The starting design is an antibody Fv set against an acidic face of an Hsp20/alpha crystallin family protein from Halobacteria.

Starting design: VH: EVQLVQSGAEVKKPGSSVKVSCKASGGDFSKYGYSWVRQAPGQGLEWMGGITRRFGITNYAQKFQGRVTITADESTSTAYMELSSLRSEDTAVYYCARSEVNFGPLEIWGQGTLVTVSS VL: NFMLTQPHSVSESPGKTVTISCTRSSGNVIANPVYWYQQRPGSAPTTVIYRKNKRLSGVPDRFSGSIDSSSNSASLTISGLKTEDEADYYCQSYDSDFNTVVFGGGTKLTVL

Target: METPPELEAAASEREEITITKREYDDEQIIAVDFGPVVGEVELDVVDDTAIVVAGDRQLEFDVPPDADDVTVNDGILTIKN

Co-folded model of the target and the binder:
Amino acid sequence: METPPELEAAASEREEITITKREYDDEQIIAVDFGPVVGEVELDVVDDTAIVVAGDRQLEFDVPPDADDVTVNDGILTIKN
Amino acid sequence: EVQLVQSGAEVKKPGSSVKVSCKASGGDFSKYGYSWVRQAPGQGLEWMGGITRRFGITNYAQKFQGRVTITADESTSTAYMELSSLRSEDTAVYYCARSEVNFGPLEIWGQGTLVTVSS
Amino acid sequence: NFMLTQPHSVSESPGKTVTISCTRSSGNVIANPVYWYQQRPGSAPTTVIYRKNKRLSGVPDRFSGSIDSSSNSASLTISGLKTEDEADYYCQSYDSDFNTVVFGGGTKLTVL
Repeated sequence: METPPELEAAASEREEITITKREYDDEQIIAVDFGPVVGEVELDVVDDTAIVVAGDRQLEFDVPPDADDVTVNDGILTIKN
Repeated sequence: EVQLVQSGAEVKKPGSSVKVSCKASGGDFSKYGYSWVRQAPGQGLEWMGGITRRFGITNYAQKFQGRVTITADESTSTAYMELSSLRSEDTAVYYCARSEVNFGPLEIWGQGTLVTVSS
Repeated sequence: NFMLTQPHSVSESPGKTVTISCTRSSGNVIANPVYWYQQRPGSAPTTVIYRKNKRLSGVPDRFSGSIDSSSNSASLTISGLKTEDEADYYCQSYDSDFNTVVFGGGTKLTVL
């Protein structure tokens, strides 16, 4: 499972955005921390496009075709297969 | 099938205000974002502002900050755009458009409302 | 605050291929998606490309989008040009720092 290039590009533009990728025997987890944001991080998925609102920033990325789950908990976006 | 139906054409004097309505049919009105885009005669598209889904936040283009007010009425499934201190250069067709996300893509467009500002 | 720059006009013969560019002055076209709209004379705009190369239902396969990160630009390509493709085309993106929307200046496509 590849990290969405849209998320990588956003992290390269903003130092507060951190991407961590963890690999386990039968799953991979990509975690994205948006740093300090005003309000909550919101996630919506429309036709395999994920939309994240983090403070006054909106980000869009293609859900990886092999991803099983895309969620936000406590301000952290998680993509798992 | 979803449609956005806008209020009719208006003729206004300089210095007055105009309020254009955009009634959404079908579906969950508060699930979507609504934008206002204008087009002066022979000119391009110009985003004026929008109201985000869940109706908590409005954002305006810097050019219109202080003159434009965008609101929504969930009970009538209607978005509104009010532009004050009208000038002749505000003569344009005003479109509302709906998005499933905050500010794009604008997937469904109203028919447009011609606003003419003349003395 | 950024600008989207499009050529003012392009023309090409029926059956040929045309490419309309959209260059973003600042920010990253990969992180900030570009959308494409068609506007025929006298009509409201319609969406033709839903980020990158995703088409809305009913848009012909001959319409495609692409991104070039080295030039910070997006492109709309129309192959097999038909006279019905004669229209104005707008690119659009957003300013992720201010949650505002910017349209390009528009490109008039003439099919000769």

Numbering runs sequentially along each chain and follows no antibody scheme. All structures here are modelled, and every effect on binding comes from a calculation on the interface rather than an experiment.

Heavy R53 and R54 in CDR-H2 form salt bridges with target D44 and E42, respectively. In CDR-H3, heavy V101 rests on target I51 and heavy N102 hydrogen-bonds to target Q58. CDR-L1 lies along the target helix from P5 to E13 and reaches target E60 through light P33 and Y35. Light R51, K52 and K54 in CDR-L2 meet the acidic cluster of target E6, E60 and D62, while CDR-L3 touches target R14, D56 and Q58.

The first design combines heavy V101F with light I30L and far outperforms the start in silico. Where the valine reached only target I51, the phenyl ring spreads across target D44, I51, V53 and Q58. Light L30 keeps target E6 but gives up P5 and A9. CDR-H2 gains contacts with target V38 and D56, while a few light-chain contacts elsewhere drop out. Better cover of the hydrophobic strand residues is a plausible cause, though the two swaps are not separated. Both carry forward in what is now the current lead.

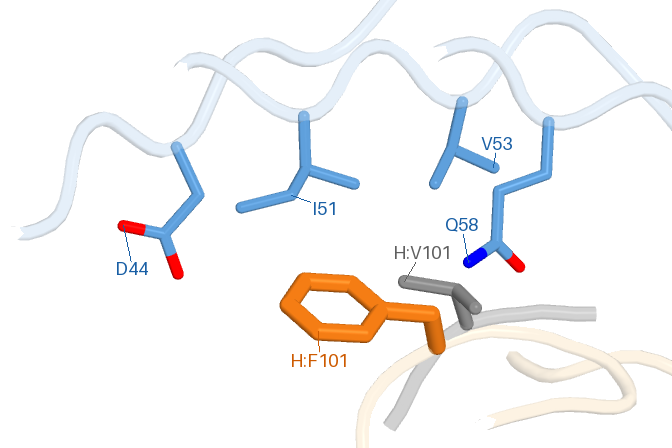
Heavy V101F beside target D44, I51, V53 and Q58, with the old binder laid onto the new pose, the old side chain gray, the new one orange and target residues blue. Only one of the repeated predictions is pictured each time, with dashes for its possible hydrogen bonds; the text counts only contacts that most of the models share.

Heavy T52H, in CDR-H2, ranks far worse than the current lead. The threonine sits against target D56, whereas the histidine finds no lasting partner. Heavy I57 also leaves target V38, and heavy N59 loses its hydrogen bond to target D56. The ring may fit poorly where a compact side chain lets the loop settle.

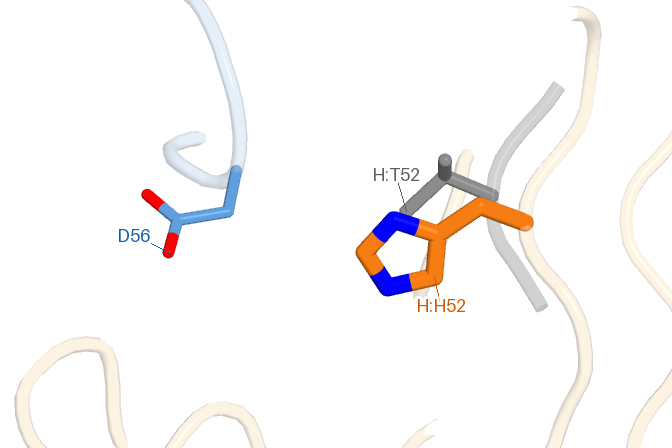
Heavy T52H next to target D56.

With heavy S99G in CDR-H3, the design is expected to be a much weaker binder. Neither residue holds a contact with the target, yet heavy T52 and I57 come away from target D56, and heavy I57 from target V38. Any explanation is indirect: glycine may loosen CDR-H3 and shift how the neighbouring loop sits.

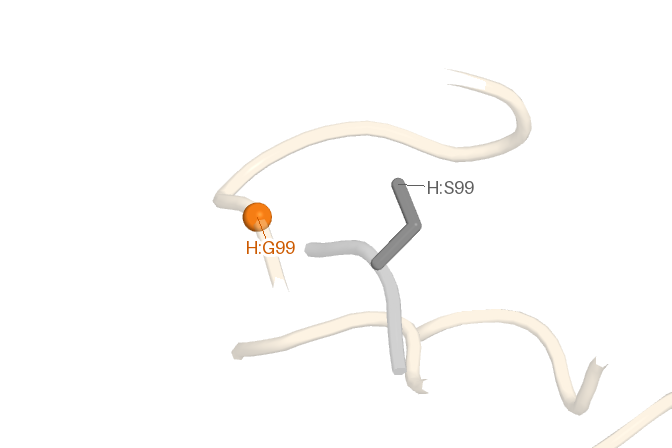
Heavy S99G, with no target residue near enough to draw.

Pairing heavy T52R with light N99D makes the design far less likely to bind, by the model. The arginine still touches target D56, but nearby heavy I57 and N59 lose their hold on it. In CDR-L3, light N99 gives up a hydrogen bond to target D56 and contact with target R57, and its replacement puts a negative charge beside that same aspartate. Repulsion is a reasonable suspect, although either swap could contribute.

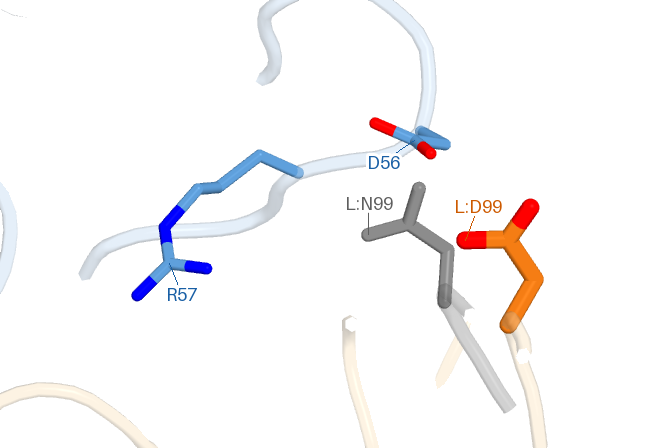
Light N99D with target D56 and R57.

Heavy R53Q underperforms the current lead by a wide margin in silico. The arginine forms a salt bridge with target E42 and lies against target V53, and the shorter, neutral glutamine does neither. Heavy F55 moves onto those two residues, apparently without making up the loss, and other CDR-H2 contacts with target V38 and D56 disappear. Charge and reach both seem useful here.

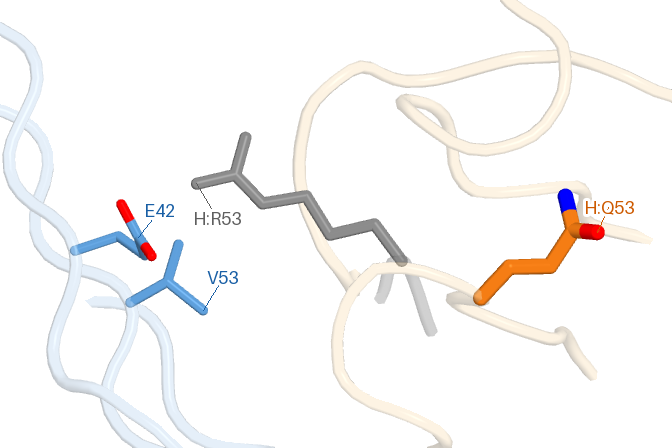
Heavy R53Q near target E42 and V53.

Light S96A, in CDR-L3, ranks about level with the current lead. Removing the hydroxyl costs a hydrogen bond to target E13, while the bond from the binder's backbone to target R14 survives. The side-chain bond seems to add little, perhaps because water can replace it. The swap is not kept.

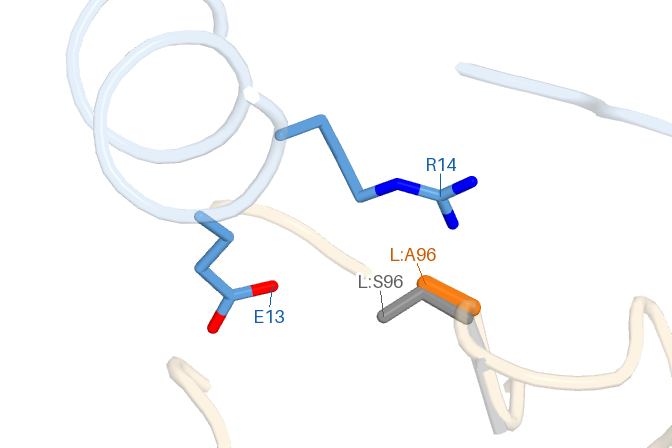
Light S96A alongside target E13 and R14.

The swap light Y35S is expected to hurt binding greatly. In the current lead, this tyrosine hydrogen-bonds to target Q58 and E60 and also leans on the latter. Serine keeps a hydroxyl but is probably too short to deliver it to either. The model cannot place this design reliably, so its new contacts are unknown.

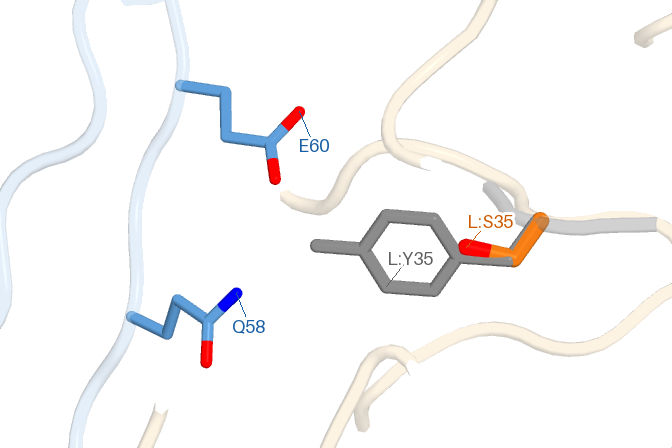
Light Y35S laid onto the earlier design's pose, with target Q58 and E60.

A design carrying heavy T52P and light D97S ranks far worse. Proline loses the threonine's contact with target D56, and the contacts of heavy I57 and N59 with target V38 and D56 go too. Light D97 only grazes target R14, and serine makes no stable contact. The pattern suggests that proline distorts CDR-H2, but the loss of charge on the light chain cannot be excluded.

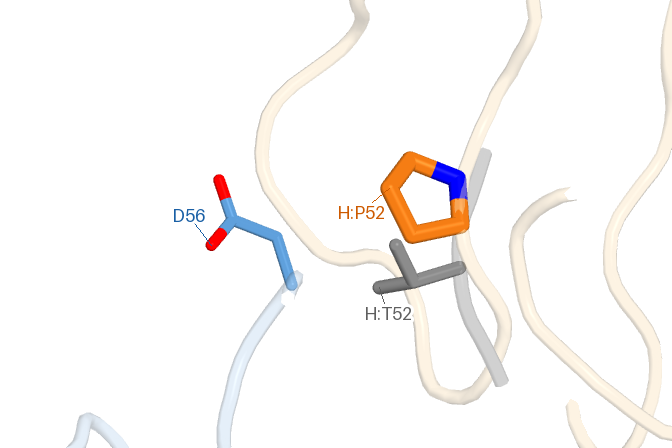
Heavy T52P beside target D56.

Light L30I/P33L, in CDR-L1, is much less likely to bind, by the model. Beforehand, light L30 touches target E6 and light P33 touches target E60; afterwards, there is no dependable pose to read. Since the starting design accommodates isoleucine at light position 30, suspicion falls more on replacing the proline, though this pair alone cannot settle it.

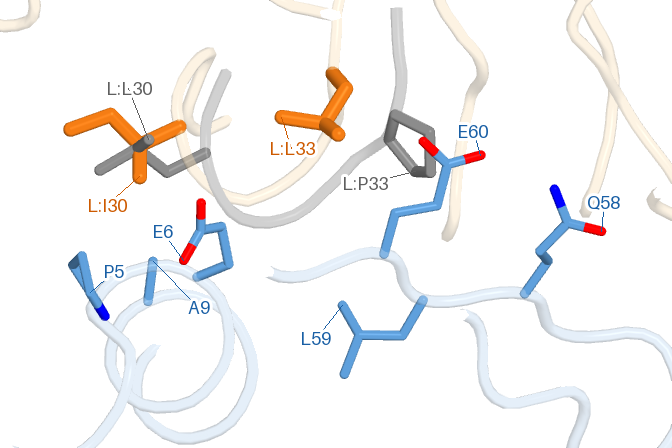
Light L30I/P33L with target P5, E6, A9, Q58, L59 and E60.

Heavy N59K together with light P33Y falls far below the current lead in the computed ranking. The swaps replace an asparagine that hydrogen-bonds to target D56 and a proline that rests on target E60. Lysine might seem suited to an acidic neighbour, but both new side chains are larger and could crowd the interface. The predicted placement is too uncertain to show whether they do.

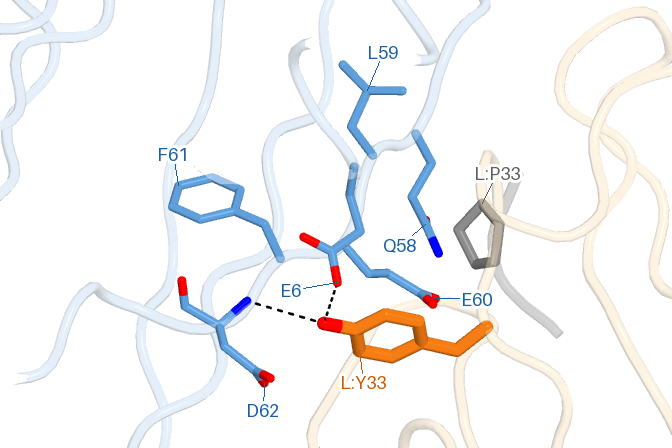
Light P33Y among target E6, Q58, L59, E60, F61 and D62.

Combining heavy Y32D with light S96D gives what is expected to be a weaker binder. Heavy position 32, in CDR-H1, has no persistent target contact in either form. Light D96 trades the serine's hydrogen bonds to target E13 and R14 for packing against R14 and a salt bridge with target R57. However, hydrogen bonds from heavy N59 to target D56 and light Y94 to target Q58 vanish, and heavy E100 ends up near the like-charged target D44. One new salt bridge may not offset adding negative charge against so acidic a protein.

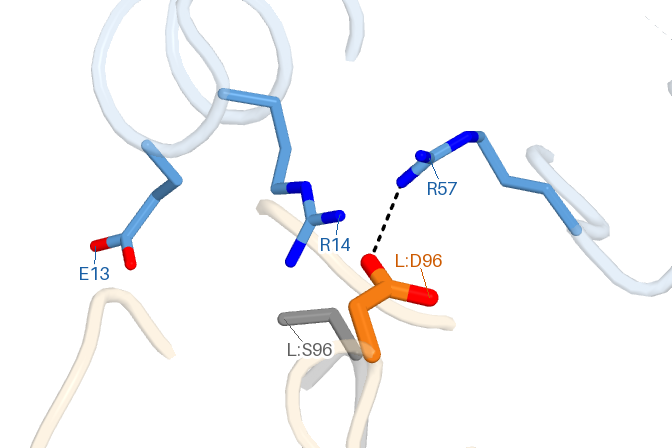
Light S96D with target E13, R14 and R57.

On its own, light P33L underperforms heavily in silico. Leucine touches target Q58 as well as E60, but its neighbours suffer: light Y35 stops packing against target E60, light Y94 loses its hydrogen bond to target Q58, and light A31 leaves target E13. The compact, rigid proline probably keeps these residues in position. This swap could therefore account for much of the earlier light L30I/P33L result.

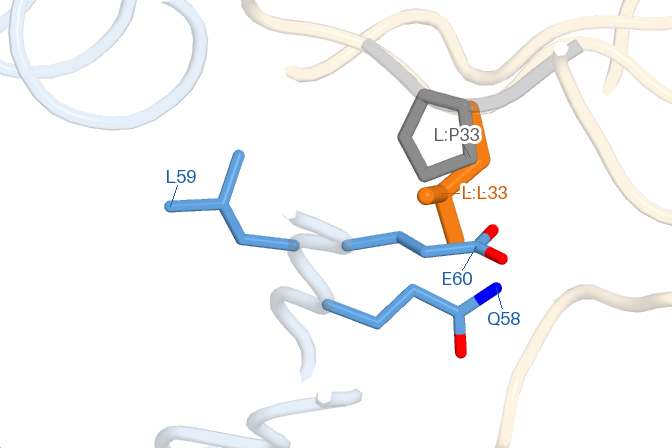
Light P33L against target Q58, L59 and E60.

Heavy F55Y, in CDR-H2, ranks better than the current lead. The phenylalanine has no consistent target contact, whereas tyrosine lies against target G39 and hydrogen-bonds to the backbone of target E40. Heavy R54 also gains a salt bridge with that glutamate. The added hydroxyl plausibly ties the ring to the target loop with little change in shape. The swap joins heavy V101F and light I30L in the current lead.

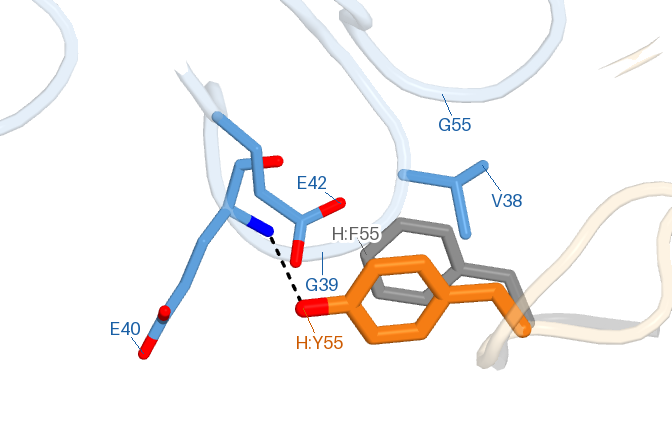
Heavy F55Y with target V38, G39, E40, E42 and G55.

By the model, heavy N102D makes binding far less likely. The asparagine hydrogen-bonds to the backbone of target G55 and uses its own backbone to bond with target Q58. Aspartate only brushes target V53 and Q58, and several CDR-H2 contacts go, including the heavy Y55 bond to target E40. Though similar in size, its side chain cannot donate a hydrogen bond and brings negative charge to an acidic region, which likely explains the drop.

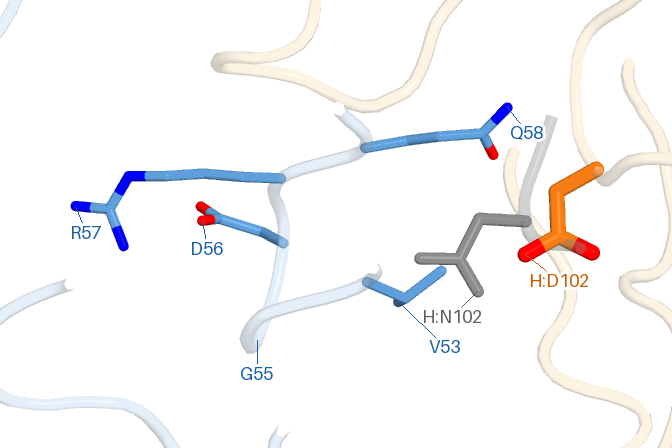
Heavy N102D near target V53, G55, D56, R57 and Q58.

The design with heavy R53V is expected to bind far more weakly. In the current lead, the arginine bridges to both target E42 and D44 and lies on target V53. With valine, no trustworthy pose emerges. A short hydrophobic side chain cannot pair with those carboxylates, consistent with the need for charge and reach suggested by glutamine.

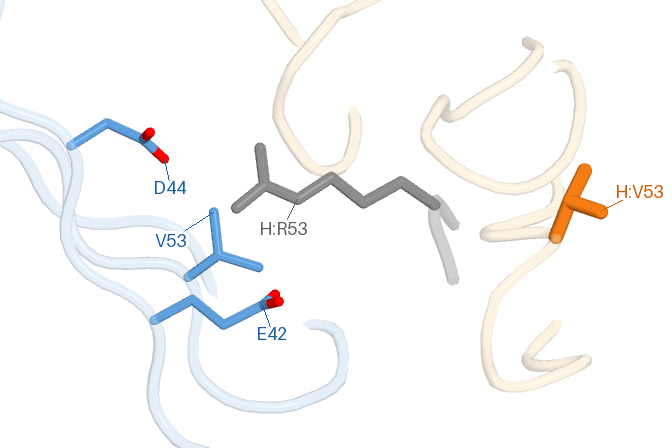
Heavy R53V laid onto the earlier design's pose, with target E42, D44 and V53.

Light L30Y ranks much worse than the current lead. Leucine skims target P5, E6 and A9, while tyrosine settles against E6, and light K54 loses a salt bridge with target D48. These modest changes do not fully explain so large a drop. The bulkier ring may nudge the light chain out of position.

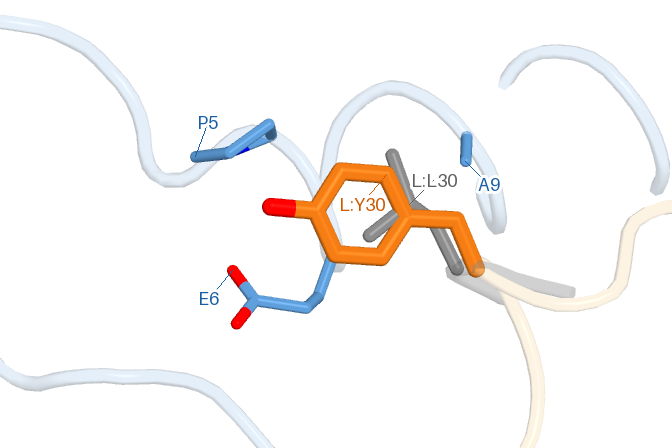
Light L30Y beside target P5, E6 and A9.

In silico, heavy R53M strongly underperforms. Methionine is long and flexible, yet it keeps neither the salt bridges with target E42 and D44 nor the contact with target V53. Heavy R54 loses target E40, heavy T52 and I57 lose packing contacts, and heavy E100 comes close to target D44. Taken with glutamine and valine, this points to the positive charge as the likely essential feature.

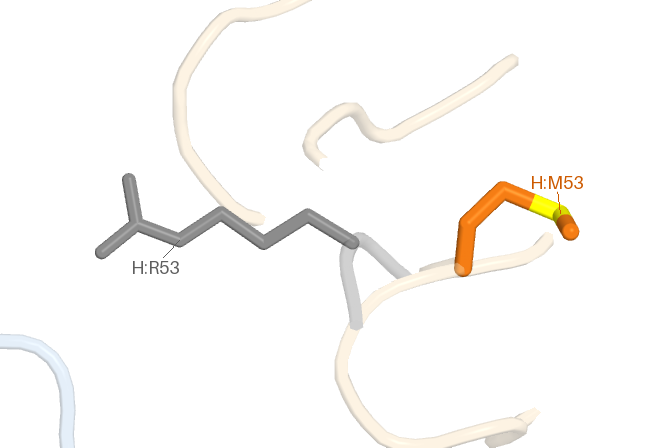
Heavy R53M with the old binder laid onto the new pose and no target residue near enough to draw.

Light P33R/N99E is expected to hurt binding severely. It replaces the proline on target E60 and the asparagine that hydrogen-bonds to target D56 and touches R57. The model finds no convincing arrangement of the complex, so neither swap can be singled out. The result does echo earlier designs with a larger residue at light position 33 or an acid at light position 99.

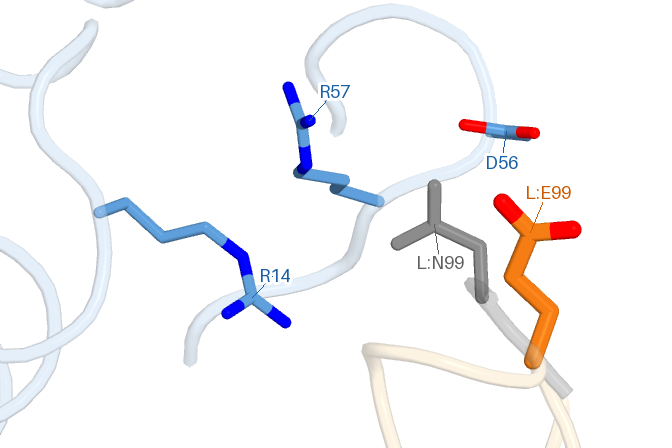
Light N99E with target R14, D56 and R57.

The best design overall carries heavy F55Y/V101F and light I30L. It ranks far better than the start, and its interface is predicted with confidence.

Final design: VH: EVQLVQSGAEVKKPGSSVKVSCKASGGDFSKYGYSWVRQAPGQGLEWMGGITRRYGITNYAQKFQGRVTITADESTSTAYMELSSLRSEDTAVYYCARSEFNFGPLEIWGQGTLVTVSS VL: NFMLTQPHSVSESPGKTVTISCTRSSGNVLANPVYWYQQRPGSAPTTVIYRKNKRLSGVPDRFSGSIDSSSNSASLTISGLKTEDEADYYCQSYDSDFNTVVFGGGTKLTVL

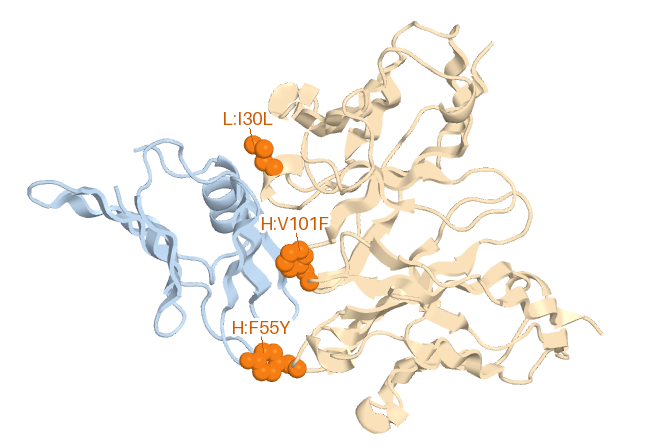
The whole final complex, with the target pale blue, the binder pale orange and the side chains that differ from the start as orange spheres.

Against this target, the predictions favor positive charges facing the acidic residues and an aromatic ring over the small hydrophobic patch. Heavy R53 and R54 meet target E40, E42 and D44, and no neutral replacement tried at heavy position 53 comes close to arginine. Light R51, K52 and K54 meet target E6, D48, E60 and D62, although they are never varied. Heavy F101 covers target I51 and V53, with its predicted benefit seen only alongside light L30. At heavy position 55, tyrosine is preferred to phenylalanine, apparently because it can bond to the target backbone.

Around target G55 to E60, the model prefers neutral hydrogen-bonding side chains, most clearly heavy N102 and light Y35, with heavy N59 and light Y94 and N99 completing the network. It also favors keeping the compact heavy T52, heavy S99 and light P33, whereas light S96 can spare its hydroxyl. The predictions argue against new acids near target D56, bulk at light positions 30 and 33 or heavy position 52, and swaps that may reshape a loop, even where the new side chain gains a contact of its own.